# Reading a nanobody interface on a MazG domain

The surface this nanobody covers is a mostly helical face of a MazG nucleotide pyrophosphohydrolase domain-containing protein from Gammaproteobacteria. Every structure and binding outcome here comes from a prediction model, and none from an experiment.

Target sequence: MSTPKPIQWYNLLPHPEHLAKMATEDVDAAARTAECKADTICFGIAAIGNLLANTADAGELSDSTARDLGWLLESLGQLTANLTDVQRATKSEMRSRKEKALQADTSEG

Starting nanobody: QVQLQESGGGLVQAGGSLRLSCKASGIIFSNYLVTWYRQAPGKERELVALIVGDDITLTVDSVKGRFTISRDNVQNTVYLEMNNLKPEDTAVYYCNALAVGERGGYWGQGTQVTVSS

Predicted complex (target, then binder):
């Protein structure tokens, strides 16, 4: 019997405070991963809403199932917010690196 | 053409195990919310488990700790691993794939699970 585990890919995403020490390709990969996962989760939230409406209309939604779906939606919303924060932080870091690269290329003129 | 095909059902004694499979063609399962439902004779169809993305899952209280839903995107297949089966788990099990904006989604034909006491 297996028990639920924390979402593994979420634990691998960088903490925003540590982005400056990461290789550029790793920052870019983190940004793409966060965007992809956030899109998937948002789609899932919408689909769960559709499922709730149809199940309730058919009279097939128990109180315990409704509660469990509610807590799942709360968790998905929080994950989406966290992934959006990672996206913003990674894009800000990449912009900073481009600005520093431009300054380093500026010659005395 | 979209097709979902359930398999892995059968007759098993109480306490036993089965693994159901739902294989899709015509869609890419990773883009869908995939849900297992079951329906016993004379009862309403009920939600059993669902998976969002690769590993975000929910199982209902009556099967929590006994059933596990998972996904293999290479094989375009979703599984329902069923352990410690009880006679009340006897039902036809259906998989459903739902995308944003679709009502009802796609359904498989169902696979019979029978748990004898």

Residues are numbered sequentially along each chain, without an antibody numbering scheme. Each step makes two swaps in the binder and is compared with the baseline, the best design so far.

## Step 1

What happens with V52T in CDR2 and T59G at that loop's far end?

Predicted affinity falls. Threonine adds a hydroxyl to a valine-sized side chain, and glycine loosens the backbone. The model places neither this variant nor the starting design confidently on the target, so contacts cannot explain the drop. The start remains the baseline.

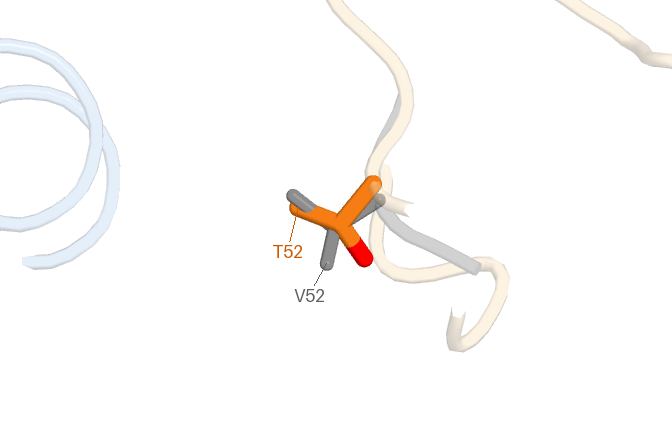
V52T, with the old binder laid onto the new pose and no target residue near enough to draw; close-ups show old side chains in gray, new ones in orange and target residues in blue. Dashes in these pictures mark polar contacts in a single prediction; the text goes by what most predictions agree on, which may be fewer bonds.

## Step 2

How does the binder fare with D54E in CDR2 and A99E in CDR3?

The pair is computed to be unfavorable. One swap lengthens an acidic side chain, and the other replaces a methyl group with a charge. With no reliable pose, the cause stays open, and neither is kept.

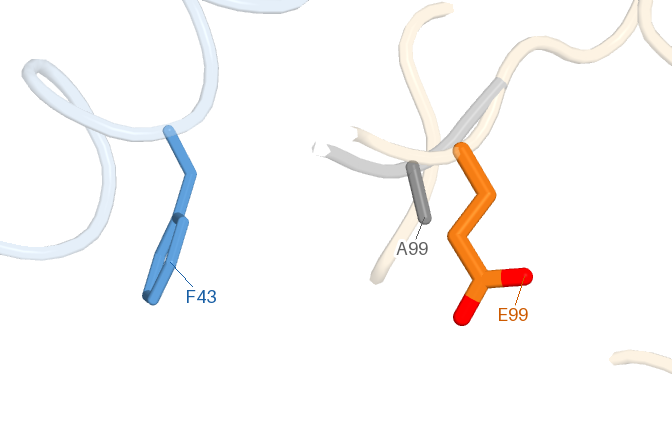
A99E, drawn with target F43.

## Step 3

What follows from V52H and G53L, side by side in CDR2?

By the model, this variant is less likely to bind. Both swaps add bulk, and leucine restricts a backbone that glycine leaves flexible. Crowding is conceivable, but the pose is too uncertain to show it. The baseline stands.

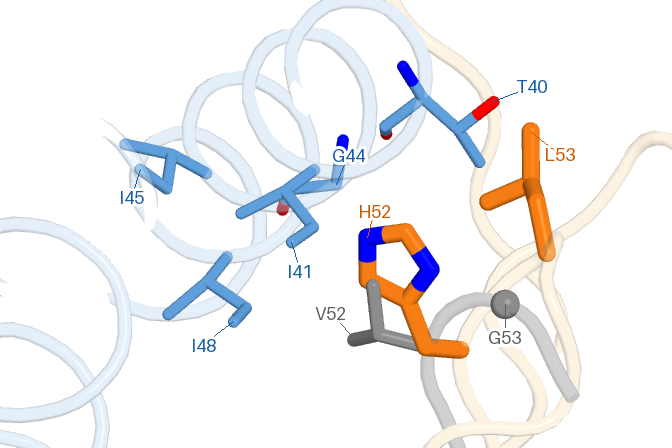
V52H and G53L, with target T40, I41, G44, I45 and I48.

## Step 4

What comes of L33I in CDR1 together with D54A in CDR2?

Predicted affinity is lower, and both are dropped. Isoleucine moves a branch closer to the backbone, while alanine removes a negative charge. There are again no dependable contacts to say which matters.

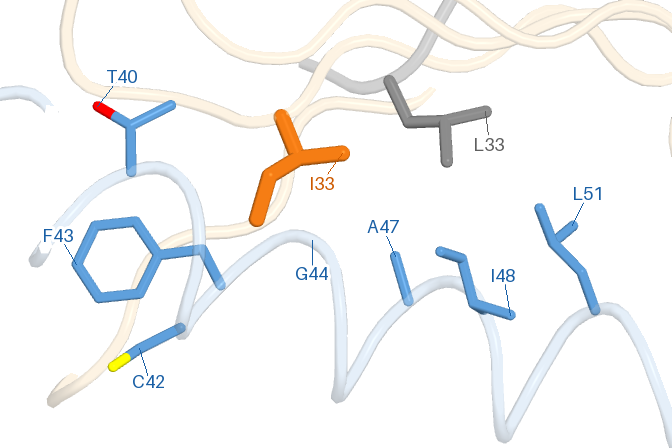
L33I, with target residues including F43, A47, I48 and L51.

## Step 5

What is the effect of L33A in CDR1 and I56M in CDR2?

The modelled interface deteriorates. Alanine gives up most of leucine's nonpolar surface, and methionine trades a branched shape for a flexible chain. Either could cost packing, though no settled pose supports that guess. The baseline is unchanged.

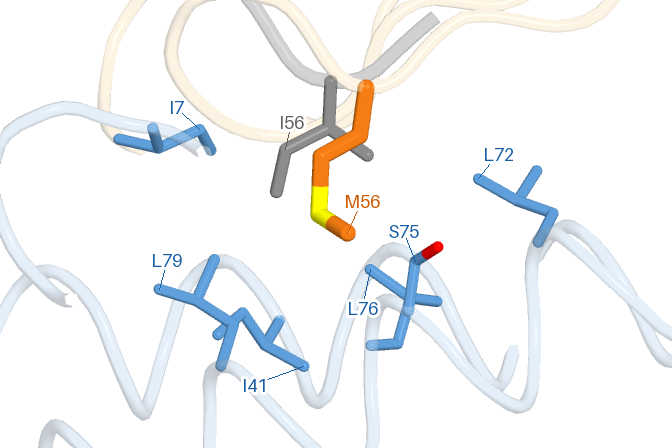
I56M, with target residues including I41, L72 and L76.

## Step 6

How do Y32S in CDR1 and L98M in CDR3 affect the design?

These swaps are computed to be unfavorable. The binder loses an aromatic ring and exchanges a branched hydrophobic side chain for an unbranched one. Its placement remains unresolved, leaving the result unexplained, and both are set aside.

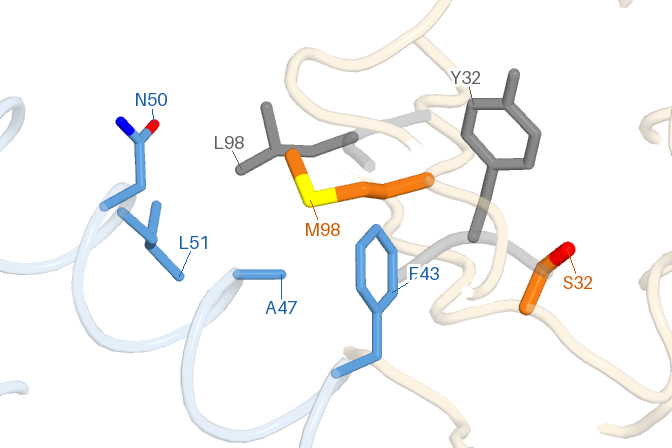
L98M and Y32S, with target F43, A47, N50 and L51.

## Step 7

What happens with N31R in CDR1 and V52L in CDR2?

Predicted affinity is about the same. Contacts can now be read: binder R31 grazes target F43, and binder L52 rests against target G44. Glycine has no side chain, so it leaves room for a nonpolar neighbor. These contacts bring no clear gain, and the start stays the baseline.

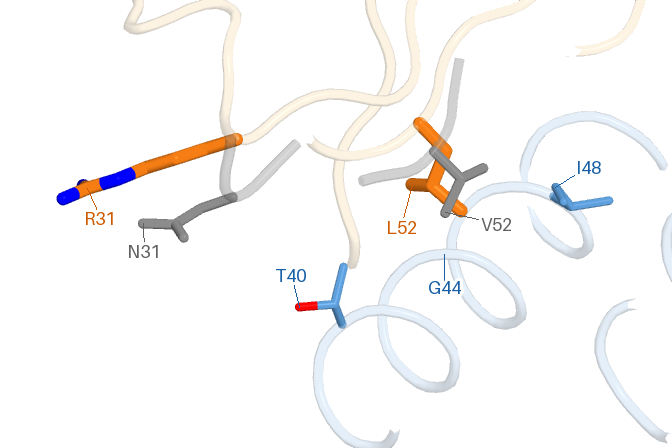
V52L and N31R, with target T40, G44 and I48.

## Step 8

What follows from T59E at the end of CDR2 and E102M in CDR3?

Predicted affinity rises sharply. The binder goes from an uncertain placement to a defined one, in which its M102 makes backbone hydrogen bonds to target N50 and N54. Binder E59 has no lasting contact with the target.

Backbone bonds do not require methionine, so the benefit may come from removing the charge at 102 or from changing the loop's preferred shape. An indirect effect of E59 is also possible. Both swaps are carried forward as the new baseline.

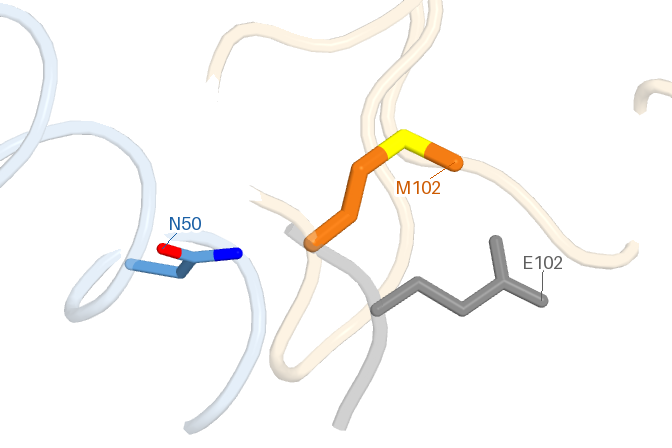
E102M, drawn with target N50.

## Step 9

How does the new baseline respond to G53E and I56L, both in CDR2?

Predicted affinity falls steeply, and the pose becomes uncertain. In the baseline, binder G53 lightly touches target T40 and F43, while binder I56 nestles against target I41, L72 and L76. Glutamate may be too large or too charged for the first spot, and leucine may fit the hydrophobic patch less well than isoleucine. The two effects cannot be separated, and neither swap is kept.

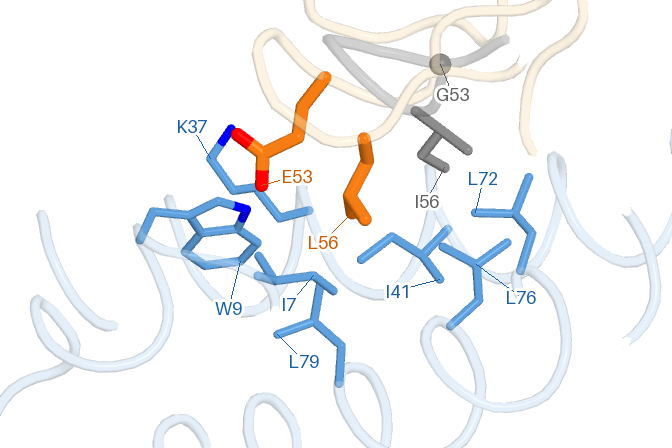
I56L and G53E, with target residues including K37, I41, L72 and L76.

## Step 10

What do I56R and L58V do in CDR2?

The variant is far less likely to bind, by the model, and has no reliable pose. Binder I56 and L58 share target L72 in the baseline, with L58 also lying against target D68 and L69. Arginine would bring a charge to a greasy patch, and valine would shorten the reach of position 58. Either plausibly disrupts the packing, so the baseline keeps its isoleucine and leucine.

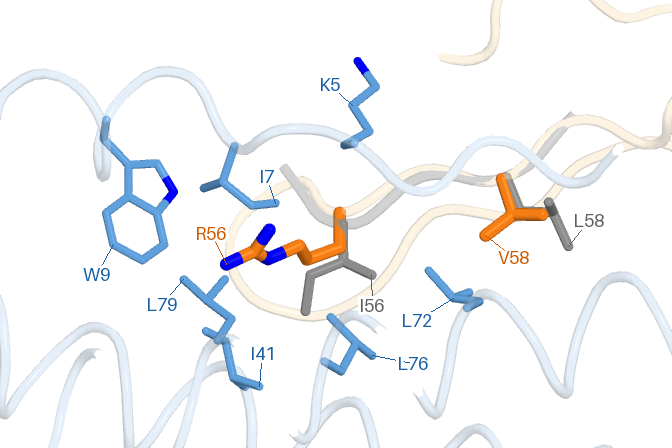
I56R and L58V, with the variant laid onto the earlier design's pose and target residues including I41, L72 and L76.

## Step 11

What comes of V100W and G104H in CDR3?

The modelled interface deteriorates. Binder V100 sits against target F43, A46 and A47, whereas the larger tryptophan keeps only F43 and A46. Binder G104 makes a backbone hydrogen bond to target N54; histidine holds no steady contact, and binder R103 takes up a backbone bond to N54.

Farther away, binder Y37 loses its hydrogen bond to target T55, binder V52 comes off target F43, and binder I56 comes off target L72. This suggests that added bulk in CDR3 shifts the whole binder. Both swaps are discarded.

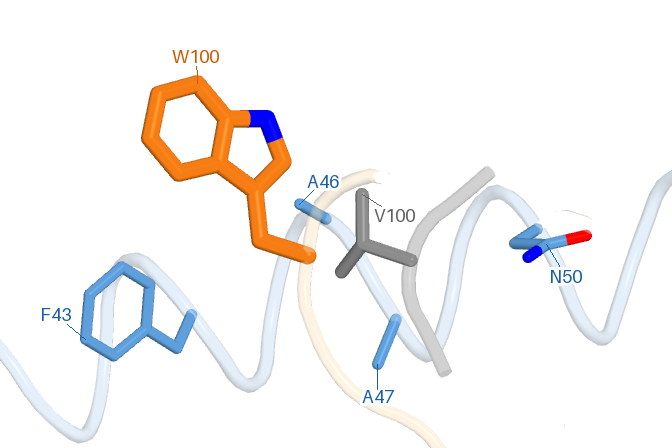
V100W, with target F43, A46, A47 and N50.

## Step 12

What is the effect of D55T in CDR2 and G104T in CDR3?

Predicted affinity is much lower, and the model no longer settles on a pose. The baseline has a hydrogen bond from binder D55 to target W9, as well as the backbone bond from binder G104 to target N54. Threonine branches close to the backbone and may not suit a conformation that glycine allows, although the swap at 55 could equally be responsible. The baseline holds.

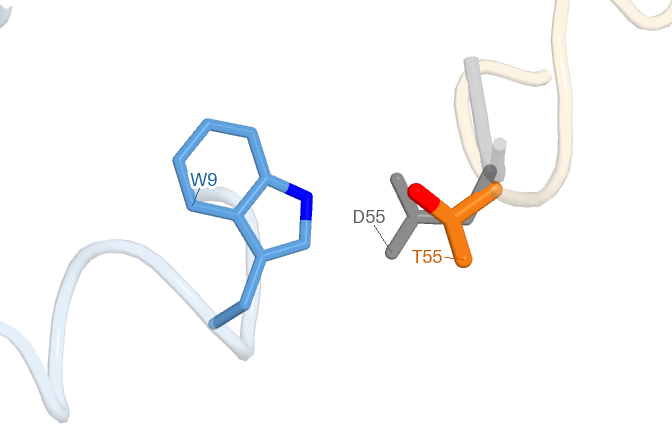
D55T, with the variant laid onto the earlier design's pose and target W9 drawn.

## Step 13

How does CDR2 respond to D54Y and D55Y?

The pair is computed to be unfavorable. Binder D54 forms a salt bridge with target K37, while tyrosine there finds no steady partner. At binder position 55, the hydrogen bond to target W9 gives way to packing against target K37. A ring can lie along lysine's hydrocarbon stem, but that may not repay the lost polar contacts. Neither swap is retained.

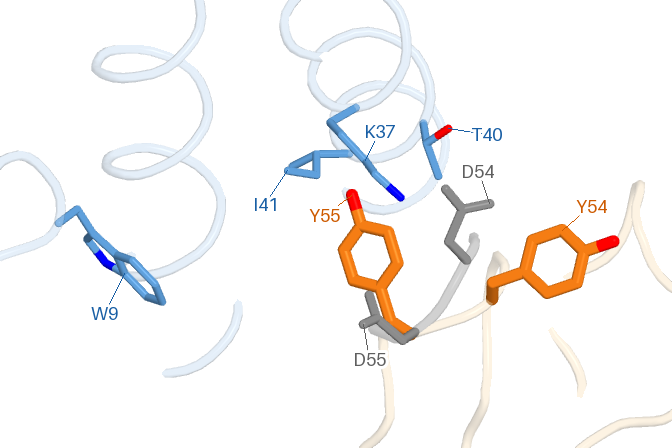
D55Y and D54Y, with target W9, K37, T40 and I41.

## Step 14

What happens with D55A in CDR2 and R103G in CDR3?

Predicted affinity drops a long way, and the placement turns uncertain. Alanine cannot make the side-chain hydrogen bond from binder D55 to target W9, and offers little packing in return. Binder R103 only brushes target N54, but glycine could loosen the loop between the hydrogen-bonding positions 102 and 104. Either explanation is possible, and the baseline stays.

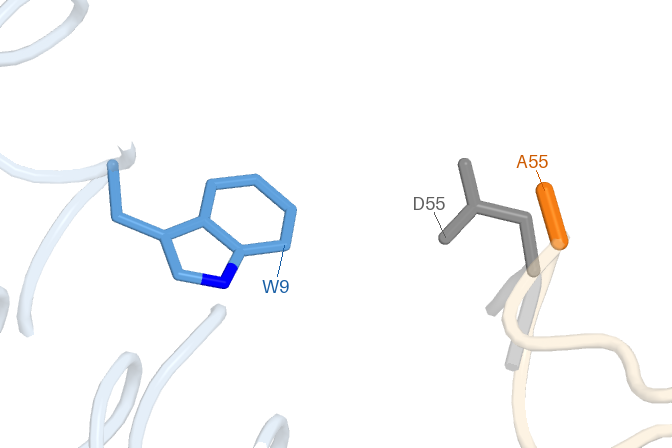
D55A, drawn with target W9.

## Step 15

What follows from G53A and D55F in CDR2?

The modelled interface improves. Binder F55 gives up aspartate's hydrogen bond to target W9 and instead packs against target W9, K37, T40 and I41. Binder A53 keeps glycine's light touch on target T40 but not on F43.

The ring probably suits the nonpolar surface these target residues present. Unlike the tyrosine variant in step 13, this one also retains binder D54, which may help explain their different outcomes. Alanine's share is unknown, and both swaps enter the baseline.

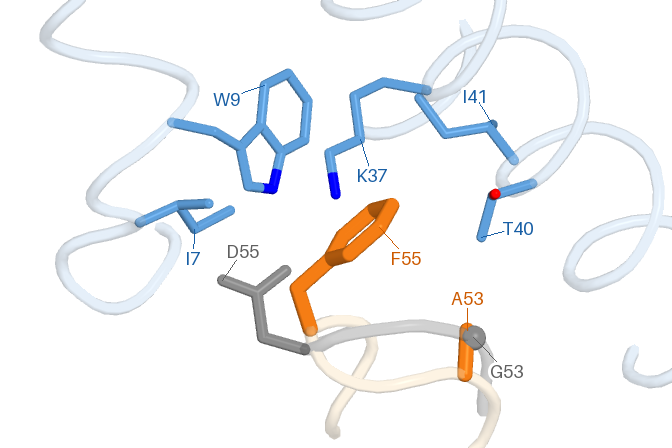
D55F and G53A, with target I7, W9, K37, T40 and I41.

## Step 16

What is the effect of F55D and E59T, which restore two starting residues in CDR2?

Predicted affinity is far lower. Binder D55 forms a salt bridge with target K37 in place of the ring's broad packing. Neither residue at binder position 59 holds a steady contact, but nearby framework D61 loses its backbone hydrogen bond to target D68. It gains a salt bridge with target R67 while sitting close to the like charge of D68.

The new salt bridges apparently do not offset what is lost. This fits a preference for phenylalanine at 55, though position 59 may contribute indirectly. Both reversions are rejected.

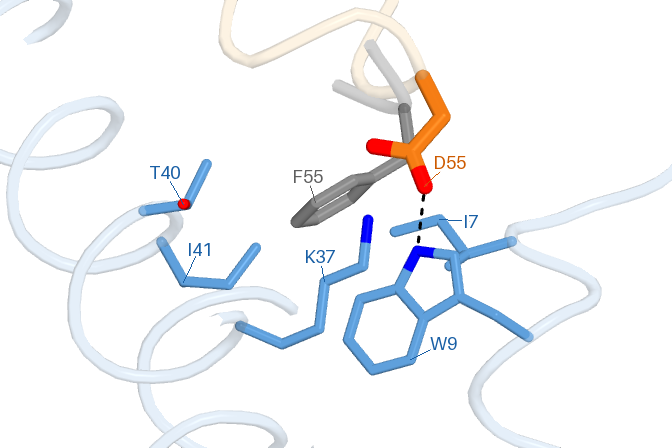
F55D, with target I7, W9, K37, T40 and I41.

## What this target wants

The best design is the one from step 15, carrying G53A, D55F, T59E and E102M. Its predicted affinity is far higher than the start's, and the model is moderately confident in its interface.

Final nanobody: QVQLQESGGGLVQAGGSLRLSCKASGIIFSNYLVTWYRQAPGKERELVALIVADFITLEVDSVKGRFTISRDNVQNTVYLEMNNLKPEDTAVYYCNALAVGMRGGYWGQGTQVTVSS

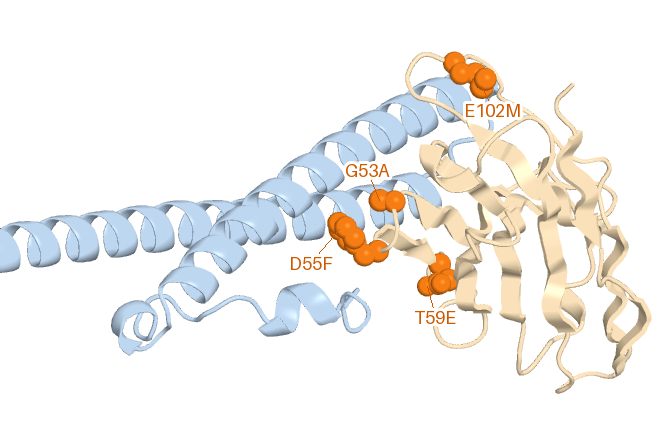
The final complex, with the target in pale blue, the binder in pale orange and side chains that differ from the start as orange spheres.

The predictions favor a largely hydrophobic CDR2. Binder F55 lays an aromatic ring against target W9, K37, T40 and I41. Branched aliphatic side chains fill out the patch: binder V52 on target F43 and G44, I56 on target I41, L72 and L76, and L58 on target D68 and L69. In CDR1, binder L33 covers target A47, I48 and L51.

In CDR3, the modelled fit combines modest nonpolar side chains with backbone hydrogen bonds. Binder L98 packs against target N50, L51 and N54, and V100 against target F43, A46 and A47. Binder A99, M102 and G104 supply the bonds to the target's N50 and N54. The framework adds contacts too: binder Y37 hydrogen-bonds to target T55, R45 forms a salt bridge with target E60, L47 rests on target T65, and D61 makes a backbone bond to target D68.

The predictions also favor keeping binder position 53 small, 54 an aspartate, 104 a glycine, and the E59 and M102 pair together. They lean against a charge at 56, a shorter side chain at 58, a bulky ring at 100 and small residues at 55. Because every swap comes with a partner, these single-position preferences remain inferences.